# Design review: a nanobody against an FeoA-like domain

The target is a ferrous iron transporter FeoA-like domain-containing protein, possibly only one domain of it. The surface the binder covers is mostly nonpolar and built largely from loops, rich in proline, glycine and valine, with a histidine near its middle and arginines towards its edges. Structures and outcomes alike are computed; nothing here has been measured.

Target sequence: MLSRSSDAVPLPLTDPSRPVVCVKVVAGHRLRQRLADLGIVPGTELNVVRPHAPGGPLVVEVRGSRLALGQGMAHGILVVPADTDGS

Starting nanobody: QVQLQESGGGLVQPGGSLRLSCIASGRTFSISLMGWFRQVPGKERTFVSGIDLGSGITYYVNSVKGRFTISRDRAKNTVYLQMNSLKPEDTAVYYCAAYDSAIGETYWGQGTQVTVSS

Folding the sequences together gives this model.
């Protein structure tokens, strides 16, 4: 399942126009737990939502809900593209 | 407007070392995360290493962990990638990337070639 883990990218550096899947969270216990409480764990699909105007935190869509991620929260979320399942 | 300029690439033998530099200029006050990607012809760019410019936390892909070290000089808006124990599979064009947290955009440099060959 993680055959592309060597291709993983910190969430802010990914292409915001395509959905991604979290493969790893590089964070201390408290931050990792906070992200898990928000539904962000390995396996979670995320869409980066472009801000309406310049300025503000990175916003992601997770399971139909939008979440604003504080600056330090997003940097450690490592992701790969969420391709279709090999059709 | 942020411009990134890489330097430090070259040709080295296996086991050798190189140090890449990336200087950010322009409106850099909102740059919060910088890093390095690499690209082999015919393949997508892949992440190599990153550094959170606020906290100093560093990120590495497994294939370079222990061999590459990312660091920064905050006063010069510069990040470095020290690459040791280089292998032929490290051969690629290395790109610097910088994330601007104020506008949610990522800037890219032009790339510097690293070639590891006997």
């Amino acid at each position: 399942m993680l055959s592309r883990s060597s291709d993983a990218v910190p969430l802010p550096l990914t292409d915001p126009s395509r959905p991604v899947v979290c493969v790893k969270v590089v964070a201390g216990h408290r931050l990792r737990q906070r992200l898990a409480d928000l539904g962000i764990v390995p396996g979670t699909e995320l869409n980066v939502v472009r801000p309406h105007a310049p300025g503000g935190p990175l916003v992601v869509e997770v399971r139909g809900s939008r979440l604003a991620l504080g600056q330090g929260m997003a940097h450690g979320i490592l992701v790969v593209p969420a391709d279709t399942d090999g059709s | 407007q942020v411009q990134l300029q890489e330097s430090g690439g070259g040709l080295v033998q296996p086991g050798g070392s190189l140090r890449l530099s990336c200087i950010a200029s322009g409106r850099t006050f909102s740059i919060s995360l910088m890093g390095w990607f690499r690209q082999v012809p015919g393949k997508e760019r892949t992440f190599v290493s990153g550094i959170d410019l606020g906290s100093g936390i560093t990120y590495y892909v497994n294939s370079v962990k222990g061999r590459f070290t990312i660091s920064r000089d905050r006063a010069k808006n510069t990040v470095y990638l020290q690459m040791n124990s280089l292998k032929p599979e490290d051969t690629a064009v290395y790109y610097c990337a910088a994330y601007d947290s104020a506008i949610g955009e990522t800037y890219w440099g032009q790339g510097t070639q690293v070639t590891v060959s006997s």

Numbering runs sequentially along each chain, so nanobody positions may differ from standard antibody schemes.

In the starting model, the binder's Leu33 (CDR1) sits against target residues Pro12, Leu13 and His75. Asp52 (CDR2) hydrogen-bonds to His75, and Tyr59 (CDR2) lies on Val26 and Gly76. In CDR3, Tyr99 covers Pro12, Glu105 pairs with Arg50, and the side chain of Thr106 hydrogen-bonds to the backbone of Pro12. Framework residues Phe37 and Phe47 cover Val9 and its neighbors, while Glu44 forms a salt bridge with Arg18.

Each trial changes the current lead, which is replaced only by a variant predicted to be better.

## 1. S32N + Y99M

Ser32, in CDR1, lightly touches the target's Gln71 and His75. Tyr99, in CDR3, rests on Pro12. Of the two, the current lead and the S32N + Y99M variant, the better predicted binder is the current lead, by a wide margin. The variant has no reliable modelled placement, so its contacts cannot be read. Methionine lacks tyrosine's ring and polar end, which may matter, but the two changes are not separated.

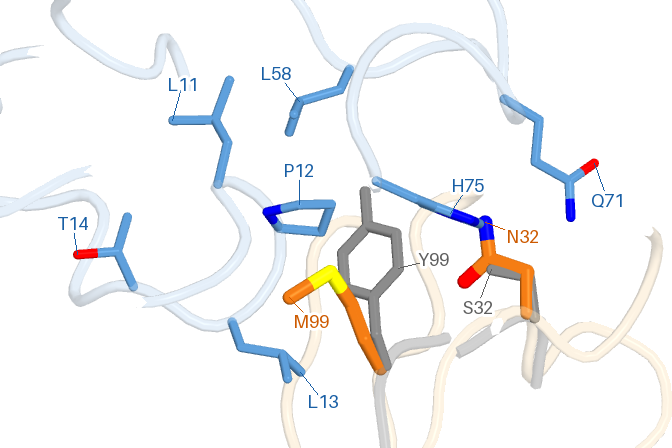
S32N and Y99M laid onto the earlier design's pose, near target residues Pro12, Gln71 and His75, with old side chains gray, new ones orange and the target blue. The close-ups each come from a single predicted structure, whose polar contacts are dashed; the text follows the consensus of the predictions, so the two can differ.

## 2. L33F + A102L

Leu33 fills a spot against Pro12, Leu13 and His75; Ala102, in CDR3, grazes Gly55 and Gly56. The L33F + A102L variant's predicted binding falls far short of the current lead's, and the lead stands. Its interface is not modelled with confidence. Both new side chains are larger than the old ones, so crowding is a plausible cause at either position.

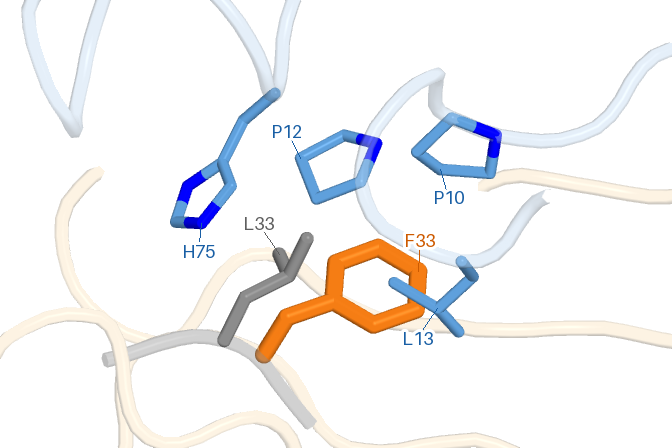
L33F beside target residues Pro10, Pro12, Leu13 and His75.

## 3. Y59W + I103W

Tyr59, in CDR2, covers Val26 and Gly76, while Ile103, in CDR3, makes slight contact with Pro54 and Gly55. The Y59W + I103W variant should bind the target less tightly than the current lead, according to the prediction, so neither change is kept. The model gives no dependable contacts for either tryptophan. Added bulk at both sites may be hard to accommodate.

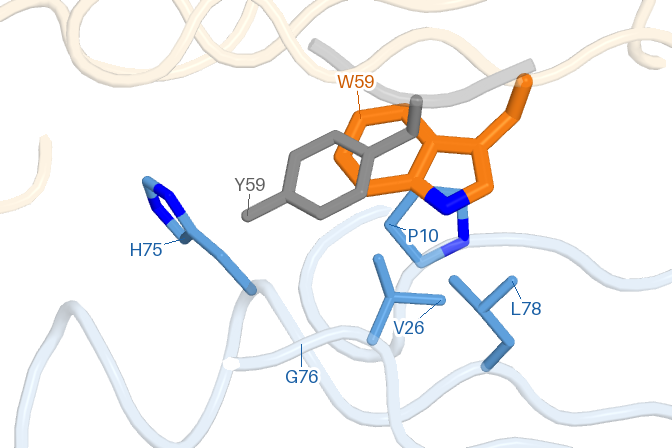
Y59W beside target residues Pro10, Val26, His75, Gly76 and Leu78.

## 4. Y99K + A102R

Tyr99 again starts on Pro12, and Ala102 again starts near Gly55 and Gly56. Of the two, the current lead and the Y99K + A102R variant, the current lead is predicted to be much the better binder. The variant's position on the target is uncertain. Arginine is far larger than alanine, which may disturb the tip of CDR3, though the lysine could equally be responsible.

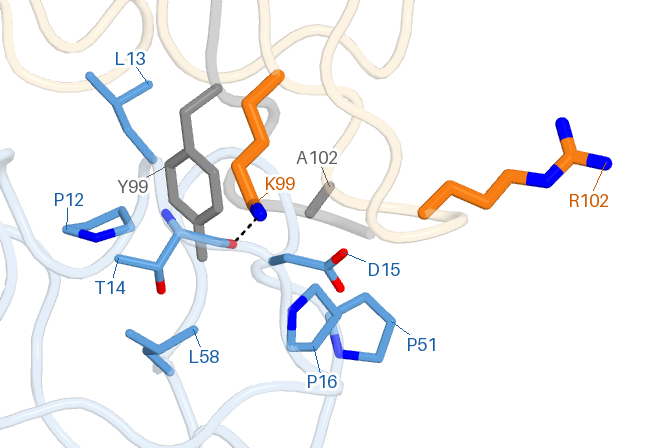
Y99K and A102R near target residues Pro12, Leu13, Pro51 and Leu58.

## 5. S32G + Y99R

This trial removes the side chain of Ser32, which only brushes Gln71 and His75, and replaces Tyr99, which sits on Pro12. The S32G + Y99R variant's predicted binding roughly parallels the current lead's, so the lead is retained. Arg99 still covers Pro12, and its side chain adds a hydrogen bond to that residue's backbone. Gly32 keeps a faint touch on His75. Arginine's length and polarity probably help it stand in for tyrosine here.

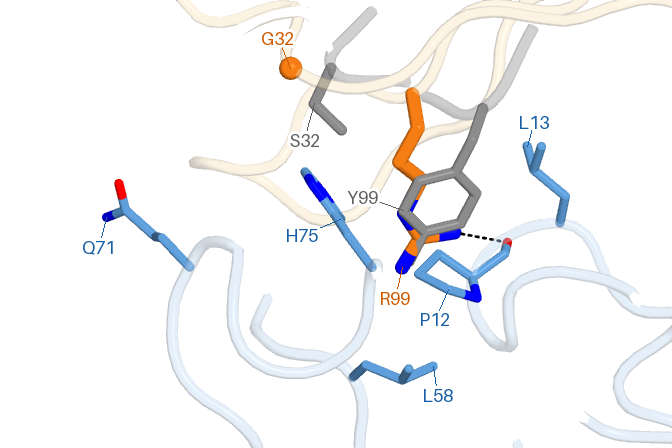
S32G and Y99R beside target residues Pro12, Leu13, Gln71 and His75.

## 6. L33W + Y99S

Leu33 contacts Pro12, Leu13 and His75, and Tyr99 shares Pro12 with it. The L33W + Y99S variant should bind the target much less tightly than the current lead, by prediction, and is dropped. No trustworthy contacts remain to compare. Tryptophan is much bulkier than leucine, and serine offers far less surface than tyrosine; either could contribute.

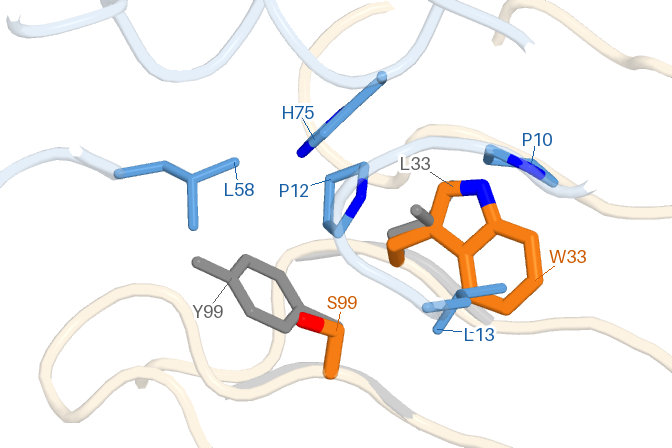
L33W and Y99S laid onto the earlier design's pose, near target residues Pro12, Leu13 and His75.

## 7. L33N + S101Q

Leu33 is the nonpolar contact to Pro12, Leu13 and His75. Ser101, in CDR3, lightly meets Gly56 and Gln71. Of the two, the current lead and the L33N + S101Q variant, the better predicted binder is clearly the current lead, with a large gap. The new arrangement is not resolved with confidence. Asparagine puts a polar group where leucine was nonpolar, a likely but unisolated handicap.

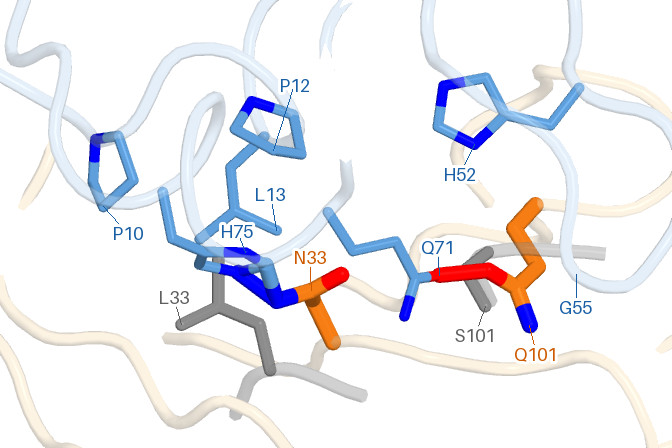
L33N and S101Q near target residues Pro12, Leu13, Gln71 and His75.

## 8. L33A + Y59T

Here Leu33 gives up its side chain against Pro12, Leu13 and His75, and Tyr59 gives up its ring against Val26 and Gly76. The L33A + Y59T variant's predicted binding is far weaker than the current lead's, which remains in place. Where the variant sits is unclear. Both replacements are smaller, so lost contact surface is a reasonable inference.

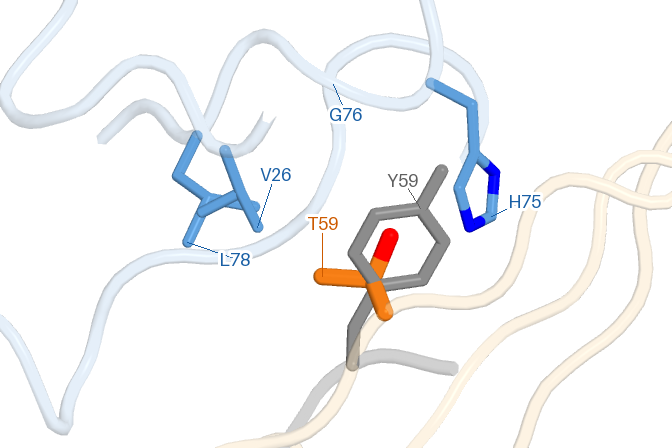
Y59T beside target residues Val26, His75, Gly76 and Leu78.

## 9. L33Y + E105P

Leu33 holds its place on Pro12, Leu13 and His75, while Glu105, in CDR3, forms a salt bridge with the target's Arg50. The L33Y + E105P variant should bind the target far less tightly than the current lead, on the computed evidence. Its contacts are too uncertain to list. Tyrosine is larger and more polar than leucine, and proline cannot form the salt bridge, but the trial cannot weigh one against the other.

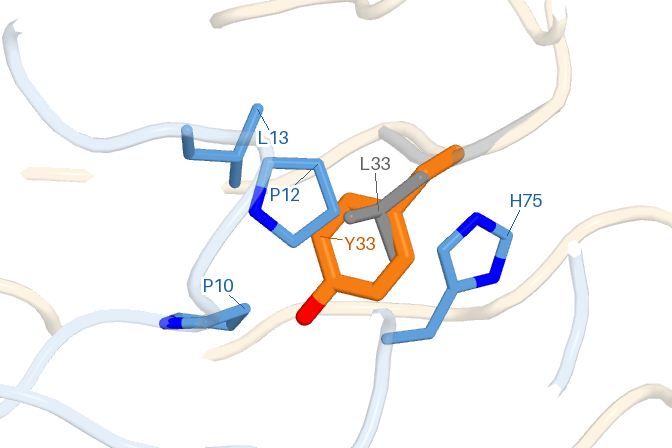
L33Y laid onto the earlier design's pose, near target residues Pro10, Pro12, Leu13 and His75.

## 10. Y59S + S101T

Tyr59 lies on Val26 and Gly76; Ser101 has only light contact with Gly56 and Gln71. Of the two, the current lead and the Y59S + S101T variant, the current lead is the better predicted binder by a large margin. The variant yields no settled interface. Serine at 59 lacks the broad aromatic surface of tyrosine, which probably hurts, although the threonine's share is unknown.

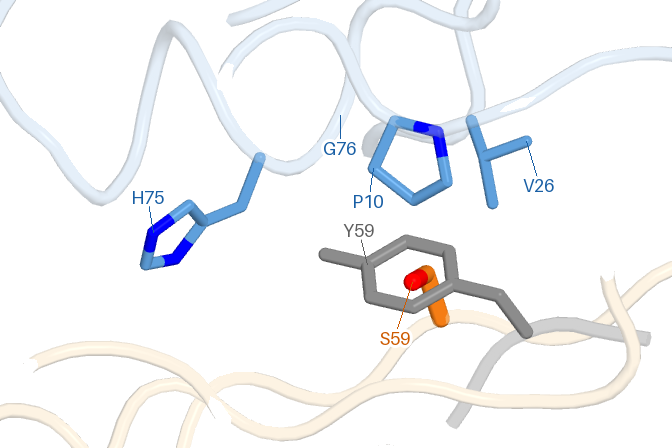
Y59S beside target residues Pro10, Val26, His75 and Gly76.

## 11. Y99F + A102D

Y99F removes only the hydroxyl from the ring that rests on Pro12. A102D places a negative charge near Gly55 and Gly56, which alanine merely grazes. The Y99F + A102D variant's predicted binding is far below the current lead's, and both changes are discarded. The modelled contacts are unreliable. The lost hydroxyl or the added charge might be at fault; nothing here decides between them.

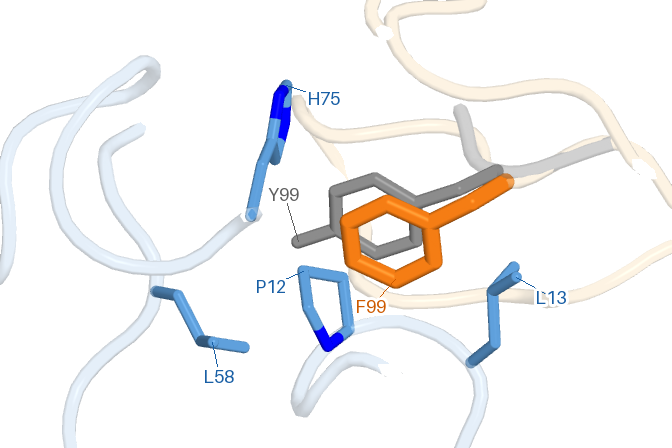
Y99F laid onto the earlier design's pose, near target residues Pro12, Leu13, Leu58 and His75.

## 12. S32L + L33M

Ser32 skims Gln71 and His75, next to Leu33 on Pro12, Leu13 and His75. The S32L + L33M variant should bind the target much less tightly than the current lead, the model predicts. It gives no firm view of the new side chains. Leu32 is nonpolar beside polar target residues, a possible cost; methionine is close to leucine in character, so its effect is harder to explain.

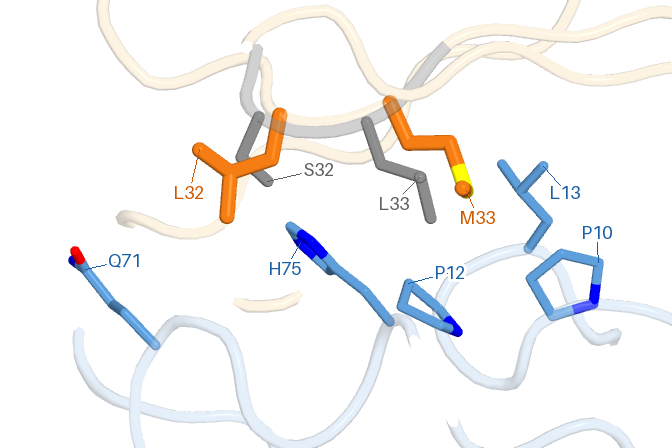
S32L and L33M beside target residues Pro12, Leu13, Gln71 and His75.

## 13. Y99S + I103F

Tyr99 covers Pro12, and Ile103 slightly touches Pro54 and Gly55. Of the two, the current lead and the Y99S + I103F variant, the better predicted binder is the current lead. The variant's contacts cannot be trusted. Serine is too short to replace tyrosine's surface, which may explain the loss, with the bulkier Phe103 as an alternative.

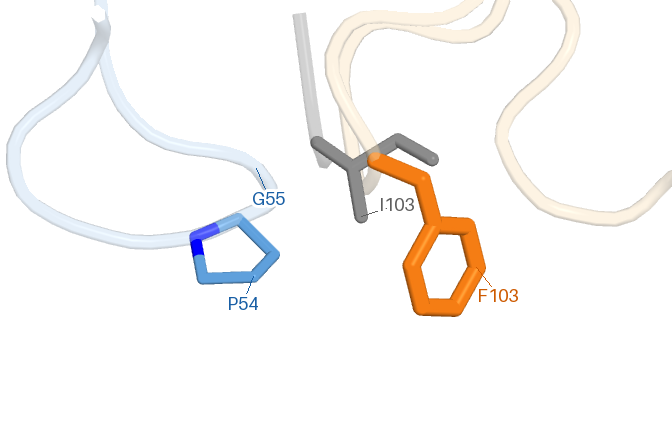
I103F beside target residues Pro54 and Gly55.

## 14. I103H + E105R

Ile103 has its slight contact with Pro54 and Gly55, and Glu105 its salt bridge with Arg50. The I103H + E105R variant's predicted binding outperforms the current lead's, so both changes carry forward. His103 only grazes Gly55, and Arg105 has no steady contact, so the salt bridge is gone. Elsewhere, the binder's Val61 and Asn62 now sit against Asp7 and Ser6. These small gains do not clearly explain the result.

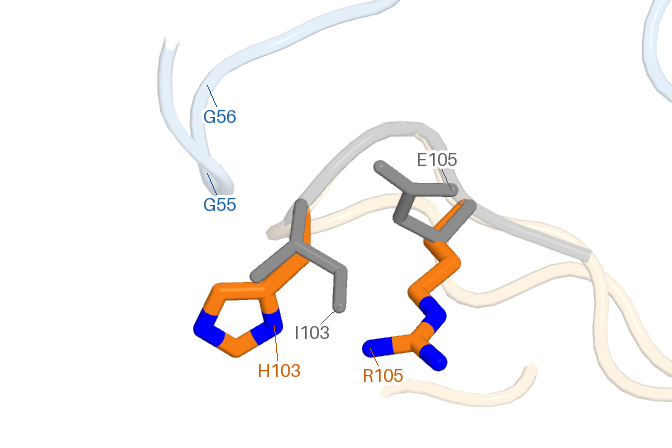
I103H and E105R near target residues Gly55 and Gly56, with the old binder laid onto the new pose.

## 15. H103I + G104N

H103I restores isoleucine at a position that grazes Gly55. Gly104, its CDR3 neighbor, just touches Gly56. The H103I + G104N variant should bind the target more tightly than the current lead, by prediction, and becomes the new lead, still carrying Arg105. Ile103 lightly touches Gly55 and Gly56, while Asn104 now rests on Pro57 and Leu58. Asparagine has a side chain to offer where glycine has none, a likely source of some of the gain.

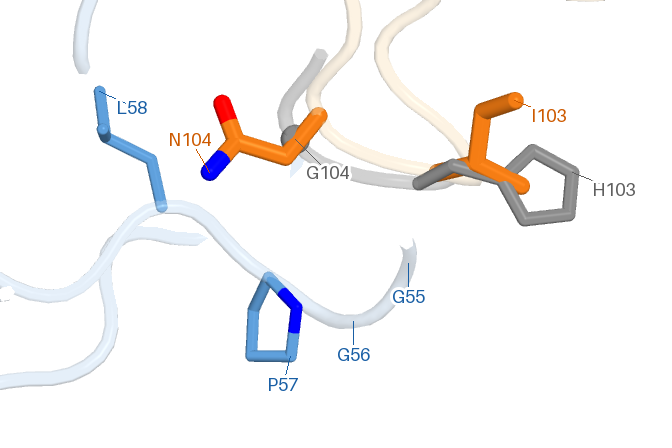
H103I and G104N beside target residues Gly55, Gly56, Pro57 and Leu58.

## 16. S32W + I57Y

In the current lead, Ser32 hydrogen-bonds to His75, and Ile57, in CDR2, sits on Val26. Of the two, the current lead and the S32W + I57Y variant, the current lead is predicted to bind far better. The variant's placement is not dependable. Both new side chains are much larger, so crowding is the simplest inference.

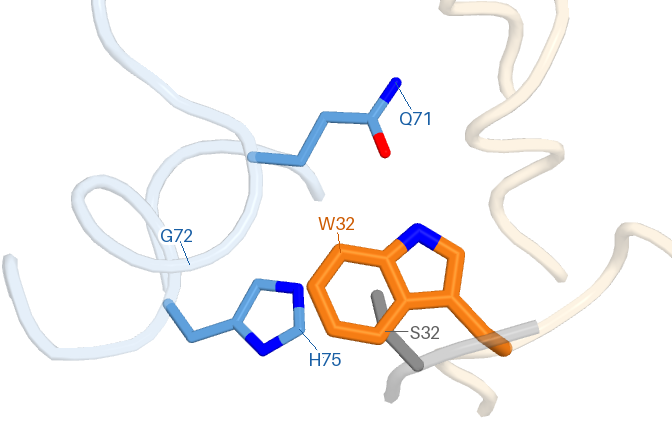
S32W beside target residues Gln71, Gly72 and His75.

## 17. Y59H + Y99L

Tyr59 now covers Pro10 and Leu78, and its side chain hydrogen-bonds to the backbone of His75. Tyr99 lies on Pro12 and His75. The Y59H + Y99L variant's predicted binding drops far below the current lead's, and the lead is unchanged. His59 keeps Pro10 and Leu78 and adds Val26, but loses the hydrogen bond. Leu99 retains only Pro12, and Leu33 no longer contacts Pro12. The lost polar contact probably counts against the variant, alongside the reduced packing.

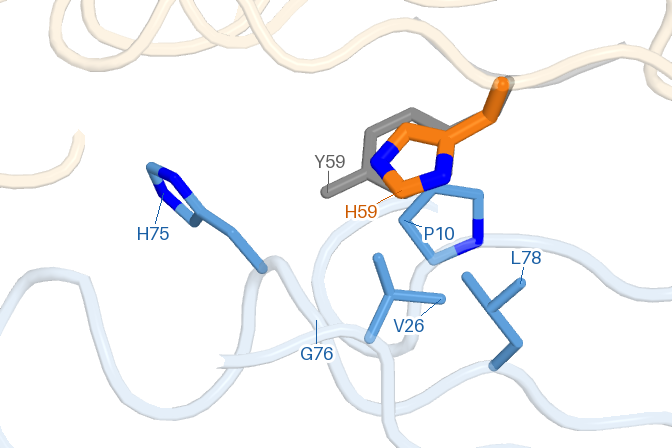
Y59H beside target residues Pro10, Val26, His75, Gly76 and Leu78.

## 18. Y59W + N104G

Tyr59 has the same contacts with Pro10, Leu78 and the backbone of His75, and Asn104 rests on Pro57 and Leu58. The Y59W + N104G variant should bind the target much less tightly than the current lead, again by prediction. Trp59 spreads over Pro10, Val26, His75, Gly76 and Leu78 but loses the hydrogen bond. Gly104 only skims Arg50 and Gly56, and Glu44 loses its salt bridge with Arg18. Wider aromatic contact apparently does not repay these losses.

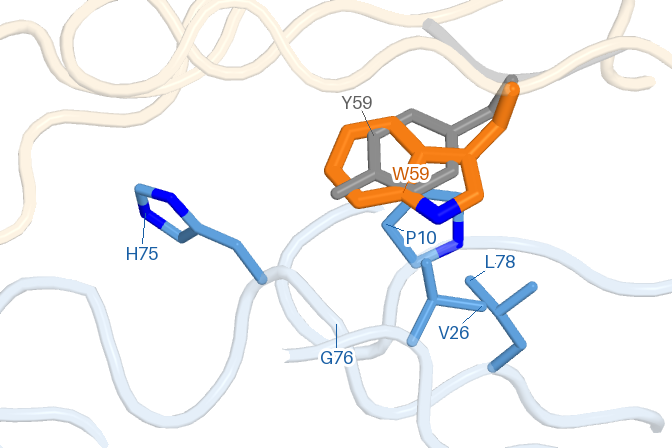
Y59W beside target residues Pro10, Val26, His75, Gly76 and Leu78.

## 19. M34V + S101D

Met34, in CDR1, has no steady contact with the target, while Ser101 sits against Gln71. Of the two, the current lead and the M34V + S101D variant, the better predicted binder is the variant, and both changes are kept. Val34 still makes no steady contact. Asp101 stays on Gln71, and its side chain gains a hydrogen bond to the backbone of Gly72; Tyr99 loses His75 but keeps Pro12. The new polar contact is a plausible reason, though M34V may also contribute.

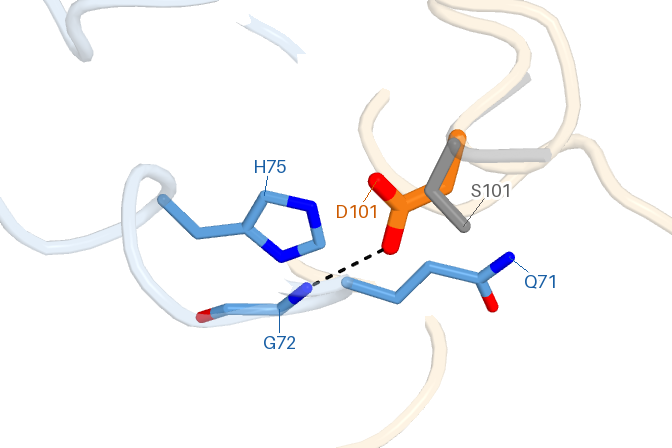
S101D beside target residues Gln71, Gly72 and His75.

## The resulting design

The last lead is the overall best and is predicted to bind far better than the starting design. It differs by M34V, S101D, G104N and E105R. Confidence in its modelled interface is moderate.

Final sequence: QVQLQESGGGLVQPGGSLRLSCIASGRTFSISLVGWFRQVPGKERTFVSGIDLGSGITYYVNSVKGRFTISRDRAKNTVYLQMNSLKPEDTAVYYCAAYDDAINRTYWGQGTQVTVSS

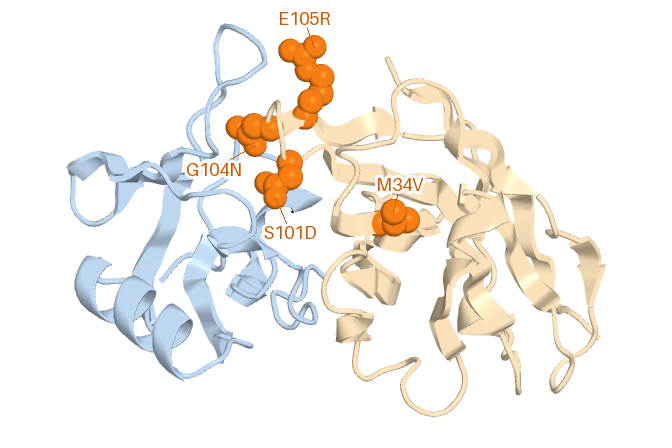
The whole final complex, with the target pale blue, the binder pale orange and the side chains that differ from the start shown as orange spheres.

## What this target wants from a binder

The predictions favor leucine at position 33, against Pro12, Leu13 and His75. Larger, smaller and polar replacements all lose heavily, as does methionine, though always with a second change. They also favor tyrosine at 59, which combines nonpolar contact with a hydrogen bond to the backbone of His75. Tryptophan, histidine, serine and threonine all do worse there, again in pairs.

At 99, tyrosine is the safest choice over Pro12. Arginine comes out about equal alongside S32G, whereas methionine, lysine, serine, phenylalanine and leucine all appear in losing pairs. Position 32 suits a small residue: serine can reach His75, and glycine is tolerated in that same pair, while asparagine, leucine and tryptophan accompany large losses.

Along the rest of CDR3, the predictions favor a short acidic side chain at 101, near Gln71 and Gly72, and asparagine at 104, over Pro57 and Leu58. Alanine at 102 is best left alone, since leucine, arginine and aspartate all accompany large losses. Isoleucine at 103 looks preferable to phenylalanine or tryptophan; histidine appears in one improving pair. The salt bridge from Glu105 to Arg50 seems dispensable, as arginine at 105 is present in every improved design, but proline there is a poor bet. Above all, avoid bulk at 32, 33 and 102, and avoid trading the polar reach of Tyr59 for surface alone.